# A minibinder against ribonuclease VapC

The target was ribonuclease VapC from a Gammaproteobacteria bacterium.

Target sequence: MILVDTSIWIDYFNAYASREAGFLTLCIAQSRPIVLPGLVLTETLQGVRDAASAARVAGVLSTFELTPEFERSDHEQAAAIYRTCRARGSTPRSAIDCLIAQLCLRYGYELLTHDRDFEGIARCFPLKRVSPDPGVQELAAPYPVSSTALSRRRASAPRRSSRA

Starting binder sequence: MSRKEKFLEEASELYKEAKSEEEEDVLNVAYRLRQAGYDDKEAEEKAKEFMKREGLEPEEYKDLYKKMFEIYRKYHD

Computed backbone of the complex, before any changes:
């Protein structure tokens, strides 16, 4: 099962050319299992500019299974993730990233993200992450796509979004 | 052949018409926007935003992304 974080959903709905958003597009076309954390739902909808667009995005997101609700122990463990990463020099910028990591660690989800904070968490914990193959980013079409254009586009979309 | 397989086949033929990386990117974005639930009008608006961000002139790619919208509609309603 693949957990897709907010950074990828934002790229997906705003038509940014990222390898990860292309991989998400393919996963949806192939009906691969995708899970949606309630926190990611909230963050994604917060970024939509008007109510009509928010309703359409919410409608699409409603087709994905929500992750289980957080238990008390999940919050405690997310805090432990934060402290451990800080002690090892990789302080996470967001409690939300630690909660996402906790879901992935607890339920065995593979995380699809391009948020650098998860790189730091992955150095401290066995966080499974998806590494999209450049040739797999072709939309519903099953033939190879050039990776050169995707490399250029990753540089053009600065990662300055909320560290949630 | 299923509707999904027919879509992939026809979309694949359209990709062969692409003559540059920019044209492939426009096709990818056009498909993604329809899959994301935008109707043709909204998807066109978003595709134009993408093209302007990338320094592409939308009128140069209009036939291409409109063909993708048409293929999508044919096999997805």
């Amino acid at each position: 099962m693949i957990l897709v974080d907010t950074s990828i959903w934002i790229d997906y709905f705003n038509a940014y050319a990222s390898r990860e958003a292309g991989f998400l597009t393919l996963c949806i076309a192939q009906s691969r299992p995708i899970v949606l954390p309630g926190l990611v739902l909230t963050e994604t909808l917060q970024g939509v500019r008007d109510a009509a667009s928010a309703a359409r995005v919410a409608g699409v997101l409603s087709t994905f299974e929500l992750t289980p609700e957080f238990e008390r122990s999940d919050h405690e463990q997310a805090a432990a993730i934060y402290r451990t990463c800080r002690a090892r020099g990789s302080t996470p910028r967001s409690a939300i990233d630690c909660l996402i990591a906790q879901l992935c660690l607890r339920y065995g989800y593979e995380l699809l993200t391009h948020d650098r904070d998860f790189e730091g968490i992955a150095r401290c914990f066995p966080l499974k992450r998806v590494s999209p193959d450049p040739g797999v980013q072709e939309l519903a079409a099953p033939y190879p796509v050039s990776s050169t254009a995707l490399s250029r586009r990753r540089a053009s979309a600065p990662r300055r979004s909320s560290r949630a | 052949m299923s509707r999904k397989e027919k879509f992939l086949e026809e979309a694949s033929e359209l990709y062969k018409e692409a003559k540059s990386e920019e044209e492939e990117d426009v096709l990818n974005v056009a498909y993604r926007l329809r899959q994301a639930g935008y109707d043709d009008k909204e998807a066109e608006e978003k595709a134009k935003e993408f093209m302007k961000r990338e320094g592409l002139e939308p009128e140069e790619y209009k036939d291409l992304y409109k063909k993708m919208f048409e293929i999508y509609r044919k096999y997805h309603d």

Nothing was measured in a laboratory: all structures and effects on binding are a model's predictions.

## Helices 1 and 2 and the following loop

Round 1 changed the binder's alanine 36 to isoleucine. Ala36, in helix 2, lay against the target's Tyr12 and Phe13, its backbone hydrogen-bonded to Tyr12. The edit was predicted to stabilize the complex greatly and was carried forward. Ile36 lost that bond but still touched both rings and reached target Arg56. The binder shifted, trading some contacts for others and bringing its Asp25 and Phe50 against target Ala17. The larger hydrophobic side chain probably filled the space beside the rings better.

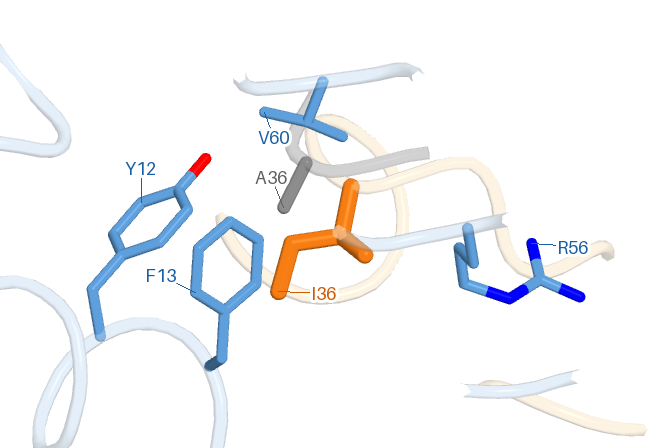
Alanine 36 to isoleucine, with the old side chain gray, the new one orange, and target Tyr12, Phe13, Arg56 and Val60 blue. These views use one predicted model apiece and draw its polar contacts as dashes; only those that persist from model to model count as bonds in the text.

Round 2 changed tyrosine 15 to phenylalanine in helix 1. In the best design so far, Tyr15 had no lasting contact with the target. The model predicted a more stable complex, and this edit was also kept. Phe15 rested on target Leu139, suggesting that a ring without a hydroxyl better suited this nonpolar neighbor.

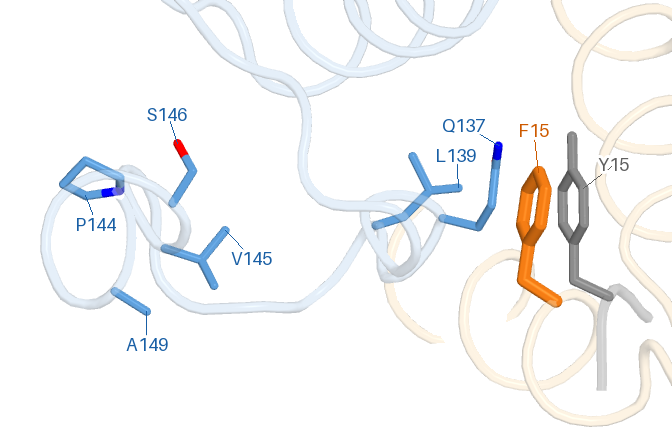
Tyrosine 15 to phenylalanine, with target residues including Gln137, Leu139 and Pro144.

Round 3 changed glycine 37 to aspartate in the loop after helix 2, where the glycine's backbone hydrogen-bonded to target Arg56. Strong destabilization was predicted, and Gly37 stayed. The variant could not be placed with confidence, so its contacts are unknown. Glycine allows backbone angles that strain other residues, and this turn may need them.

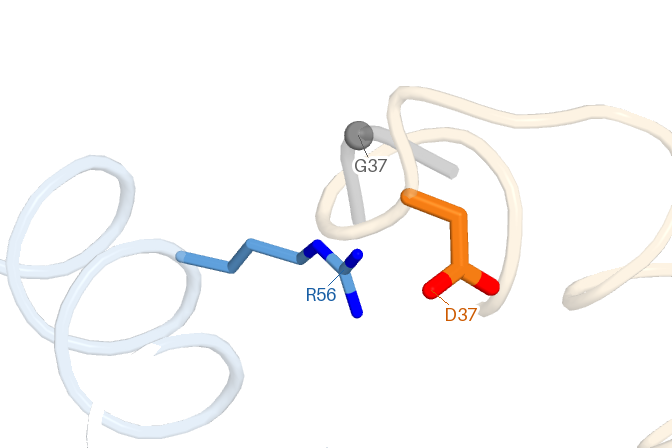
Glycine 37 to aspartate, with target Arg56.

Round 4 changed arginine 32 to isoleucine. From helix 2, Arg32 hydrogen-bonded to the target's Thr25 and the backbone of Asp11 and Tyr16, while lying against Tyr12, Ala21 and Thr25. The edit was predicted to destabilize the complex severely and was dropped. No reliable pose emerged, plausibly because a short, nonpolar side chain cannot supply arginine's hydrogen bonds.

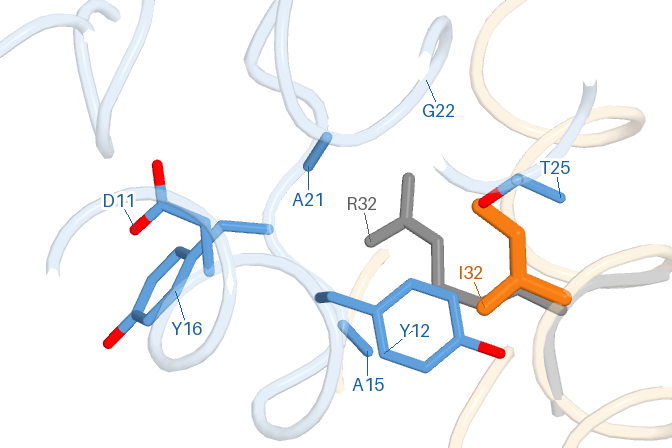
Arginine 32 to isoleucine, with the variant laid onto the earlier pose near target Asp11, Tyr12, Tyr16 and Thr25.

Round 5 changed glutamate 9 to lysine, at a helix 1 position with no consistent target partner. Predicted stability was essentially unchanged, and Glu9 remained. Lys9 found no partner either, which may explain why reversing the charge mattered little. Elsewhere, binder Glu5 met target Pro142, and binder Lys4 left target Gln30.

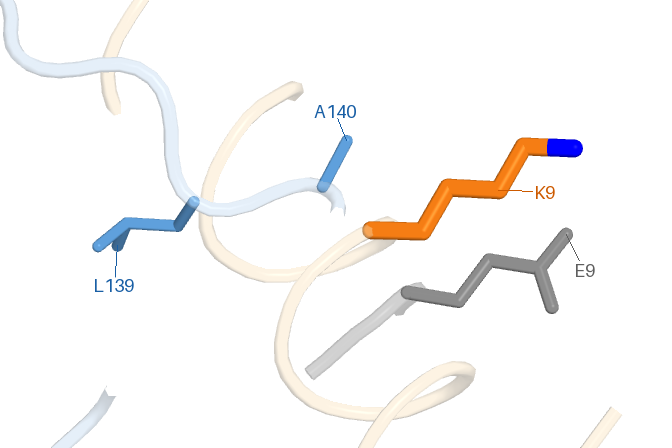
Glutamate 9 to lysine, with target Leu139 and Ala140.

## Helix 3 and the contacts around target Thr25 and Ala29

Round 6 changed glutamate 42 to aspartate in helix 3, where Glu42 only grazed target Arg56. The edit was predicted to destabilize the complex and was not kept. Asp42 made no lasting contact, and the binder shifted. Since the charge was the same, the shorter reach toward the arginine may have been responsible.

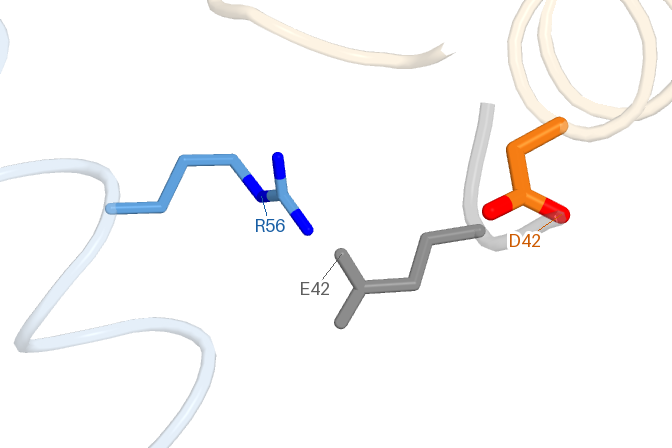
Glutamate 42 to aspartate, with target Arg56.

Round 7 changed phenylalanine 50 to tryptophan, further along helix 3, where the ring sat on target Ala17. The complex was predicted to be much less stable, so Phe50 stayed. Trp50 kept that contact and hydrogen-bonded to the backbone of target Ala15, while binder Arg53 lost its own bond there. The new hydrogen bond may have displaced a more valuable one.

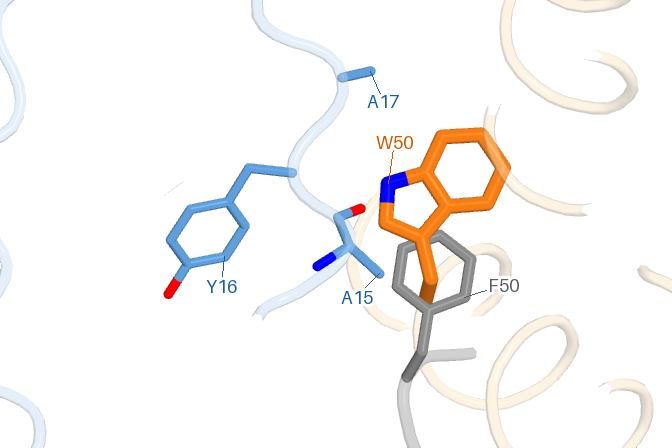
Phenylalanine 50 to tryptophan, with target Ala15, Tyr16 and Ala17.

Round 8 changed asparagine 28 to threonine in helix 2. Asn28 nestled against target Gly22 and Thr25, hydrogen-bonding to the glycine's backbone and to Thr25. The model predicted a large destabilization, and the edit was discarded. Thr28 merely brushed those residues, and binder Arg32 lost its packing against target Thr25. Threonine is polar too, but probably too short to make the same bonds.

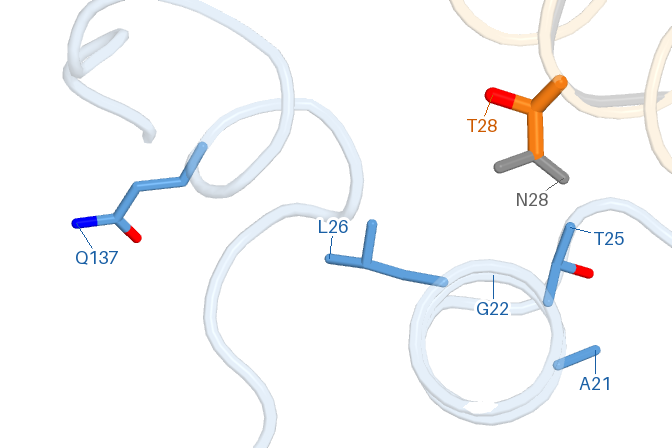
Asparagine 28 to threonine, with target residues including Gly22 and Thr25.

Round 9 changed leucine 8 to glutamine. This helix 1 leucine touched target Ala29 and Leu139. The edit was predicted to destabilize the complex sharply and was set aside. Gln8 held no steady contact, the pose moved, and binder Asn28 lost its hydrogen bond to target Thr25. A polar amide likely made a poor match for this hydrophobic patch.

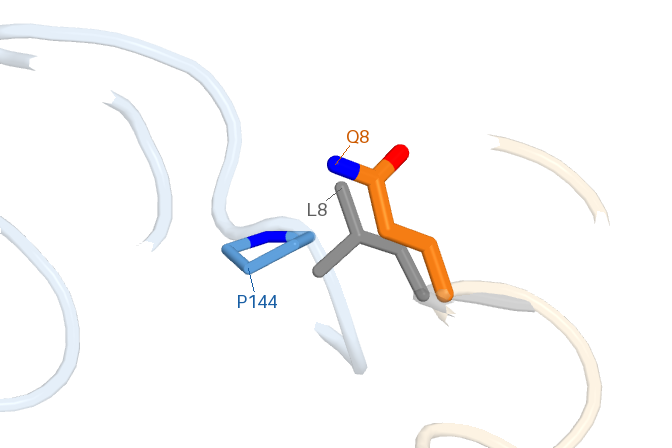
Leucine 8 to glutamine, with the old binder laid onto the new pose and target Pro144 drawn.

Round 10 changed glutamate 42 to tyrosine, again replacing the side chain that skimmed target Arg56. Predicted stability fell steeply, and Glu42 was retained. The model found no trustworthy placement for the variant. Together with the aspartate result, this suggests that the position needs both negative charge and reach, although the ring's bulk could also have interfered.

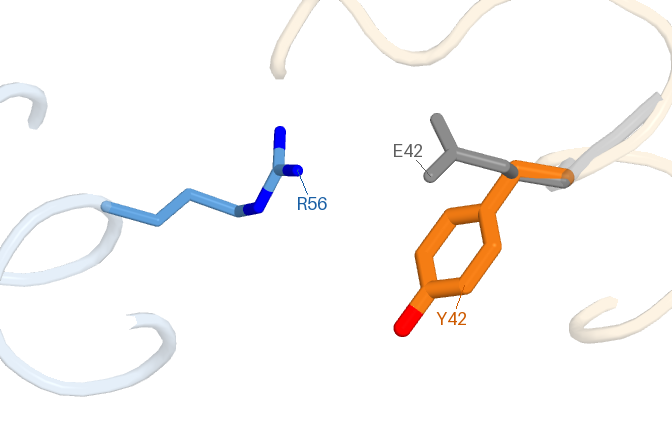
Glutamate 42 to tyrosine, with the variant laid onto the earlier pose beside target Arg56.

## The target-facing sides of helices 1 and 2

Round 11 changed tyrosine 31 to leucine in helix 2, where the ring lay on target Thr25 and Ala29. The edit was predicted to stabilize the complex, and it joined Ile36 and Phe15 in the best design so far. Leu31 touched only Thr25, but binder Leu8 gained contact with target Gln30 and Pro142, and binder Glu5 also reached Pro142. The smaller side chain may have let helix 1 settle more closely against the target, a reason to look beyond the edited residue when reading a structure.

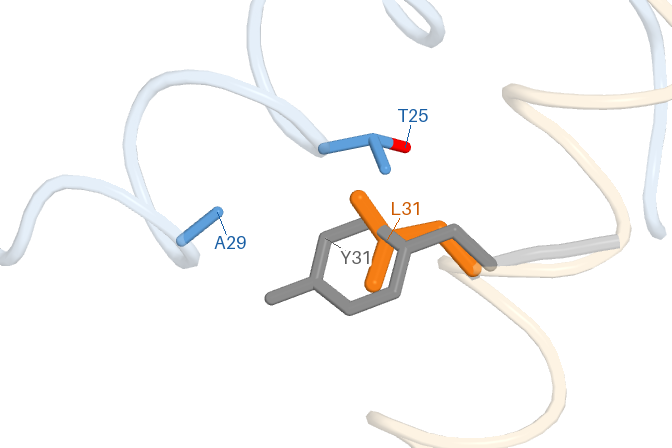
Tyrosine 31 to leucine, with target Thr25 and Ala29.

Round 12 changed leucine 8 to methionine. By then Leu8 touched target Ala29, Gln30, Leu139, Ala140 and Pro142. The complex was predicted to be about as stable as before, and leucine stayed. Met8 contacted only Ala29 and Gln30. Set beside the glutamine result, this suggests that hydrophobic character mattered more here than exact shape.

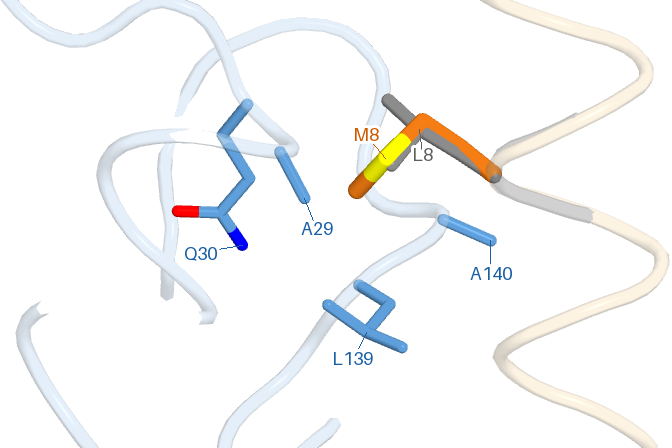
Leucine 8 to methionine, with the old binder laid onto the new pose near target Ala29, Gln30, Leu139 and Ala140.

Round 13 changed lysine 4 to tyrosine. Early in helix 1, Lys4 hydrogen-bonded to target Ser31 and leaned on Pro142. The edit had little effect on predicted stability and was not adopted. Tyr4 bonded instead to the backbone of target Ala29 and Gln30 and lay against Gln30 and Pro142, apparently an even exchange.

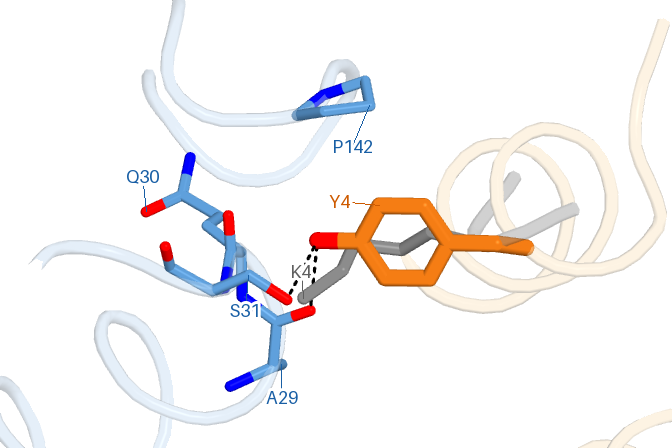
Lysine 4 to tyrosine, with target Ala29, Gln30, Ser31 and Pro142.

Round 14 changed serine 12 to isoleucine in helix 1, where the serine touched target Leu139. The model predicted neither clear stabilization nor destabilization, so Ser12 remained. Ile12 reached target Val136 as well as Leu139, but binder Glu5 and Leu8 lost target Pro142, and Leu8 also lost Leu139. The local gain was perhaps cancelled by those losses.

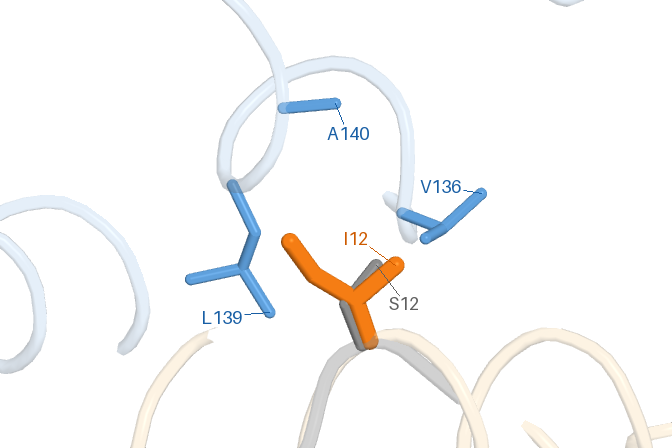
Serine 12 to isoleucine, with the old binder laid onto the new pose near target Val136, Leu139 and Ala140.

Round 15 changed arginine 32 to phenylalanine. Arg32 still held its earlier contacts and now also hydrogen-bonded to the backbone of target Tyr12. The edit was predicted to destabilize the complex greatly and was rejected. As with isoleucine, the binder's placement was uncertain. Neither a branched nor an aromatic hydrophobe could stand in, which points to arginine's long reach and charged, hydrogen-bonding tip.

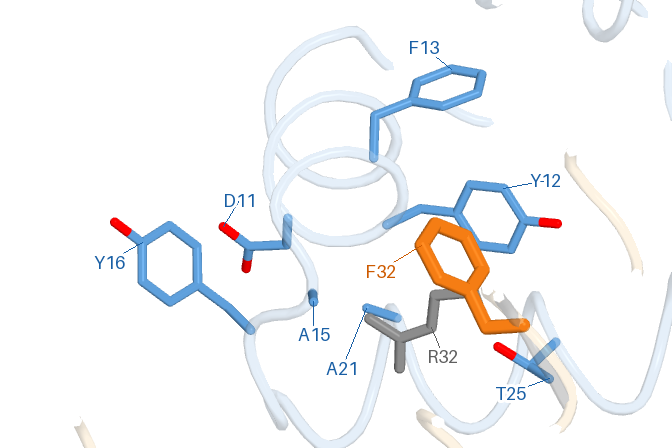
Arginine 32 to phenylalanine, with the variant laid onto the earlier pose near target Asp11, Tyr12, Tyr16 and Thr25.

Round 16 changed glutamine 35 to tyrosine. In helix 2, Gln35 hydrogen-bonded to the target's Tyr12 and the backbone of Thr25, and touched Ile28. Predicted stability held roughly level, and glutamine was kept. Tyr35 gave up those bonds but covered target Ile28 and Ala29, while binder Lys4 gained a bond to the Ala29 backbone. These additions may have made up the difference.

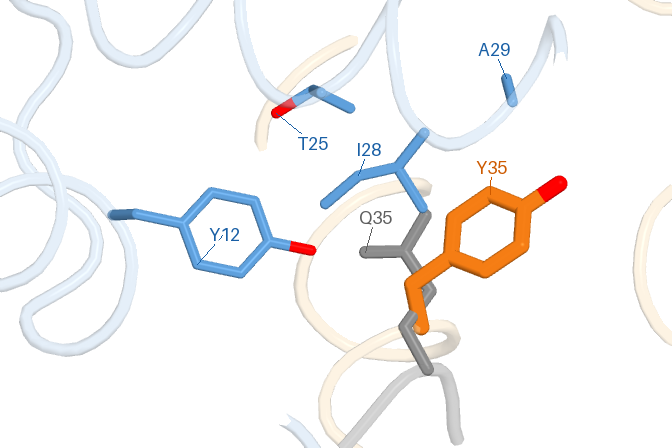
Glutamine 35 to tyrosine, with target Tyr12, Thr25, Ile28 and Ala29.

Round 17 changed aspartate 25 to leucine, where helix 2 met target Ala17. No appreciable change in stability was predicted, and Asp25 stayed. Leu25 touched the same alanine, and binder Lys4 gained a hydrogen bond to the backbone of target Ala29. The contact with Ala17 seemed indifferent to charge.

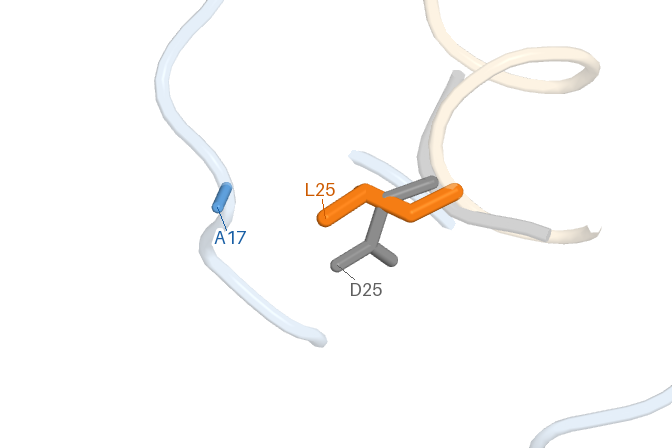
Aspartate 25 to leucine, with target Ala17.

## The whole interface

The best design overall combined alanine 36 to isoleucine, tyrosine 15 to phenylalanine and tyrosine 31 to leucine. It was predicted to form a far more stable complex than the starting binder, and its interface was modelled with confidence.

Final binder sequence: MSRKEKFLEEASELFKEAKSEEEEDVLNVALRLRQIGYDDKEAEEKAKEFMKREGLEPEEYKDLYKKMFEIYRKYHD

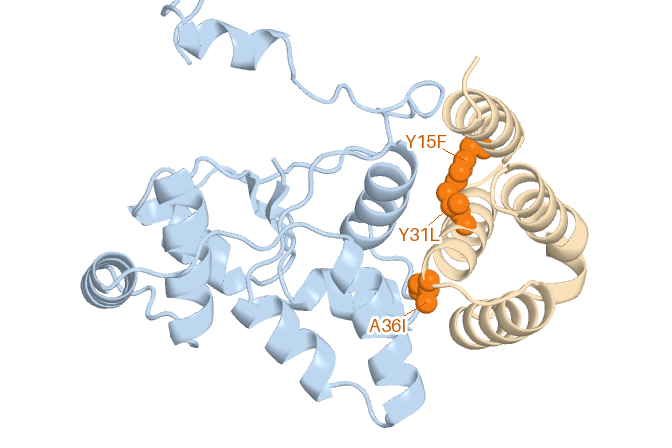
The final complex, with the target pale blue, the binder pale orange, and side chains that differ from the start as orange spheres.

The predictions favor a binder whose helix 2 combines polar anchors with hydrophobic packing. Arg32 and Asn28 supply hydrogen bonds to the target's backbone and Thr25, while Ile36 covers target Tyr12 and Phe13. Leucine is preferred to tyrosine at binder position 31. On helix 1, the preference is for nonpolar side chains: leucine or methionine at position 8 against target Ala29, and phenylalanine at 15 against target Leu26 and Leu139. Beyond helix 2, the predictions favor Gly37 in the loop, Phe50 against target Ala17, and Glu42, which formed a salt bridge with target Arg56 in the final model.

They argue against hydrophobic replacements for the binder's Arg32, shorter side chains at 28 or 42, glutamine at 8, aspartate at 37, tyrosine at 42 and tryptophan at 50. Binder positions 4, 9, 12, 25 and 35 each accepted the one alternative tried with little predicted effect, making them the likeliest places to tolerate variation.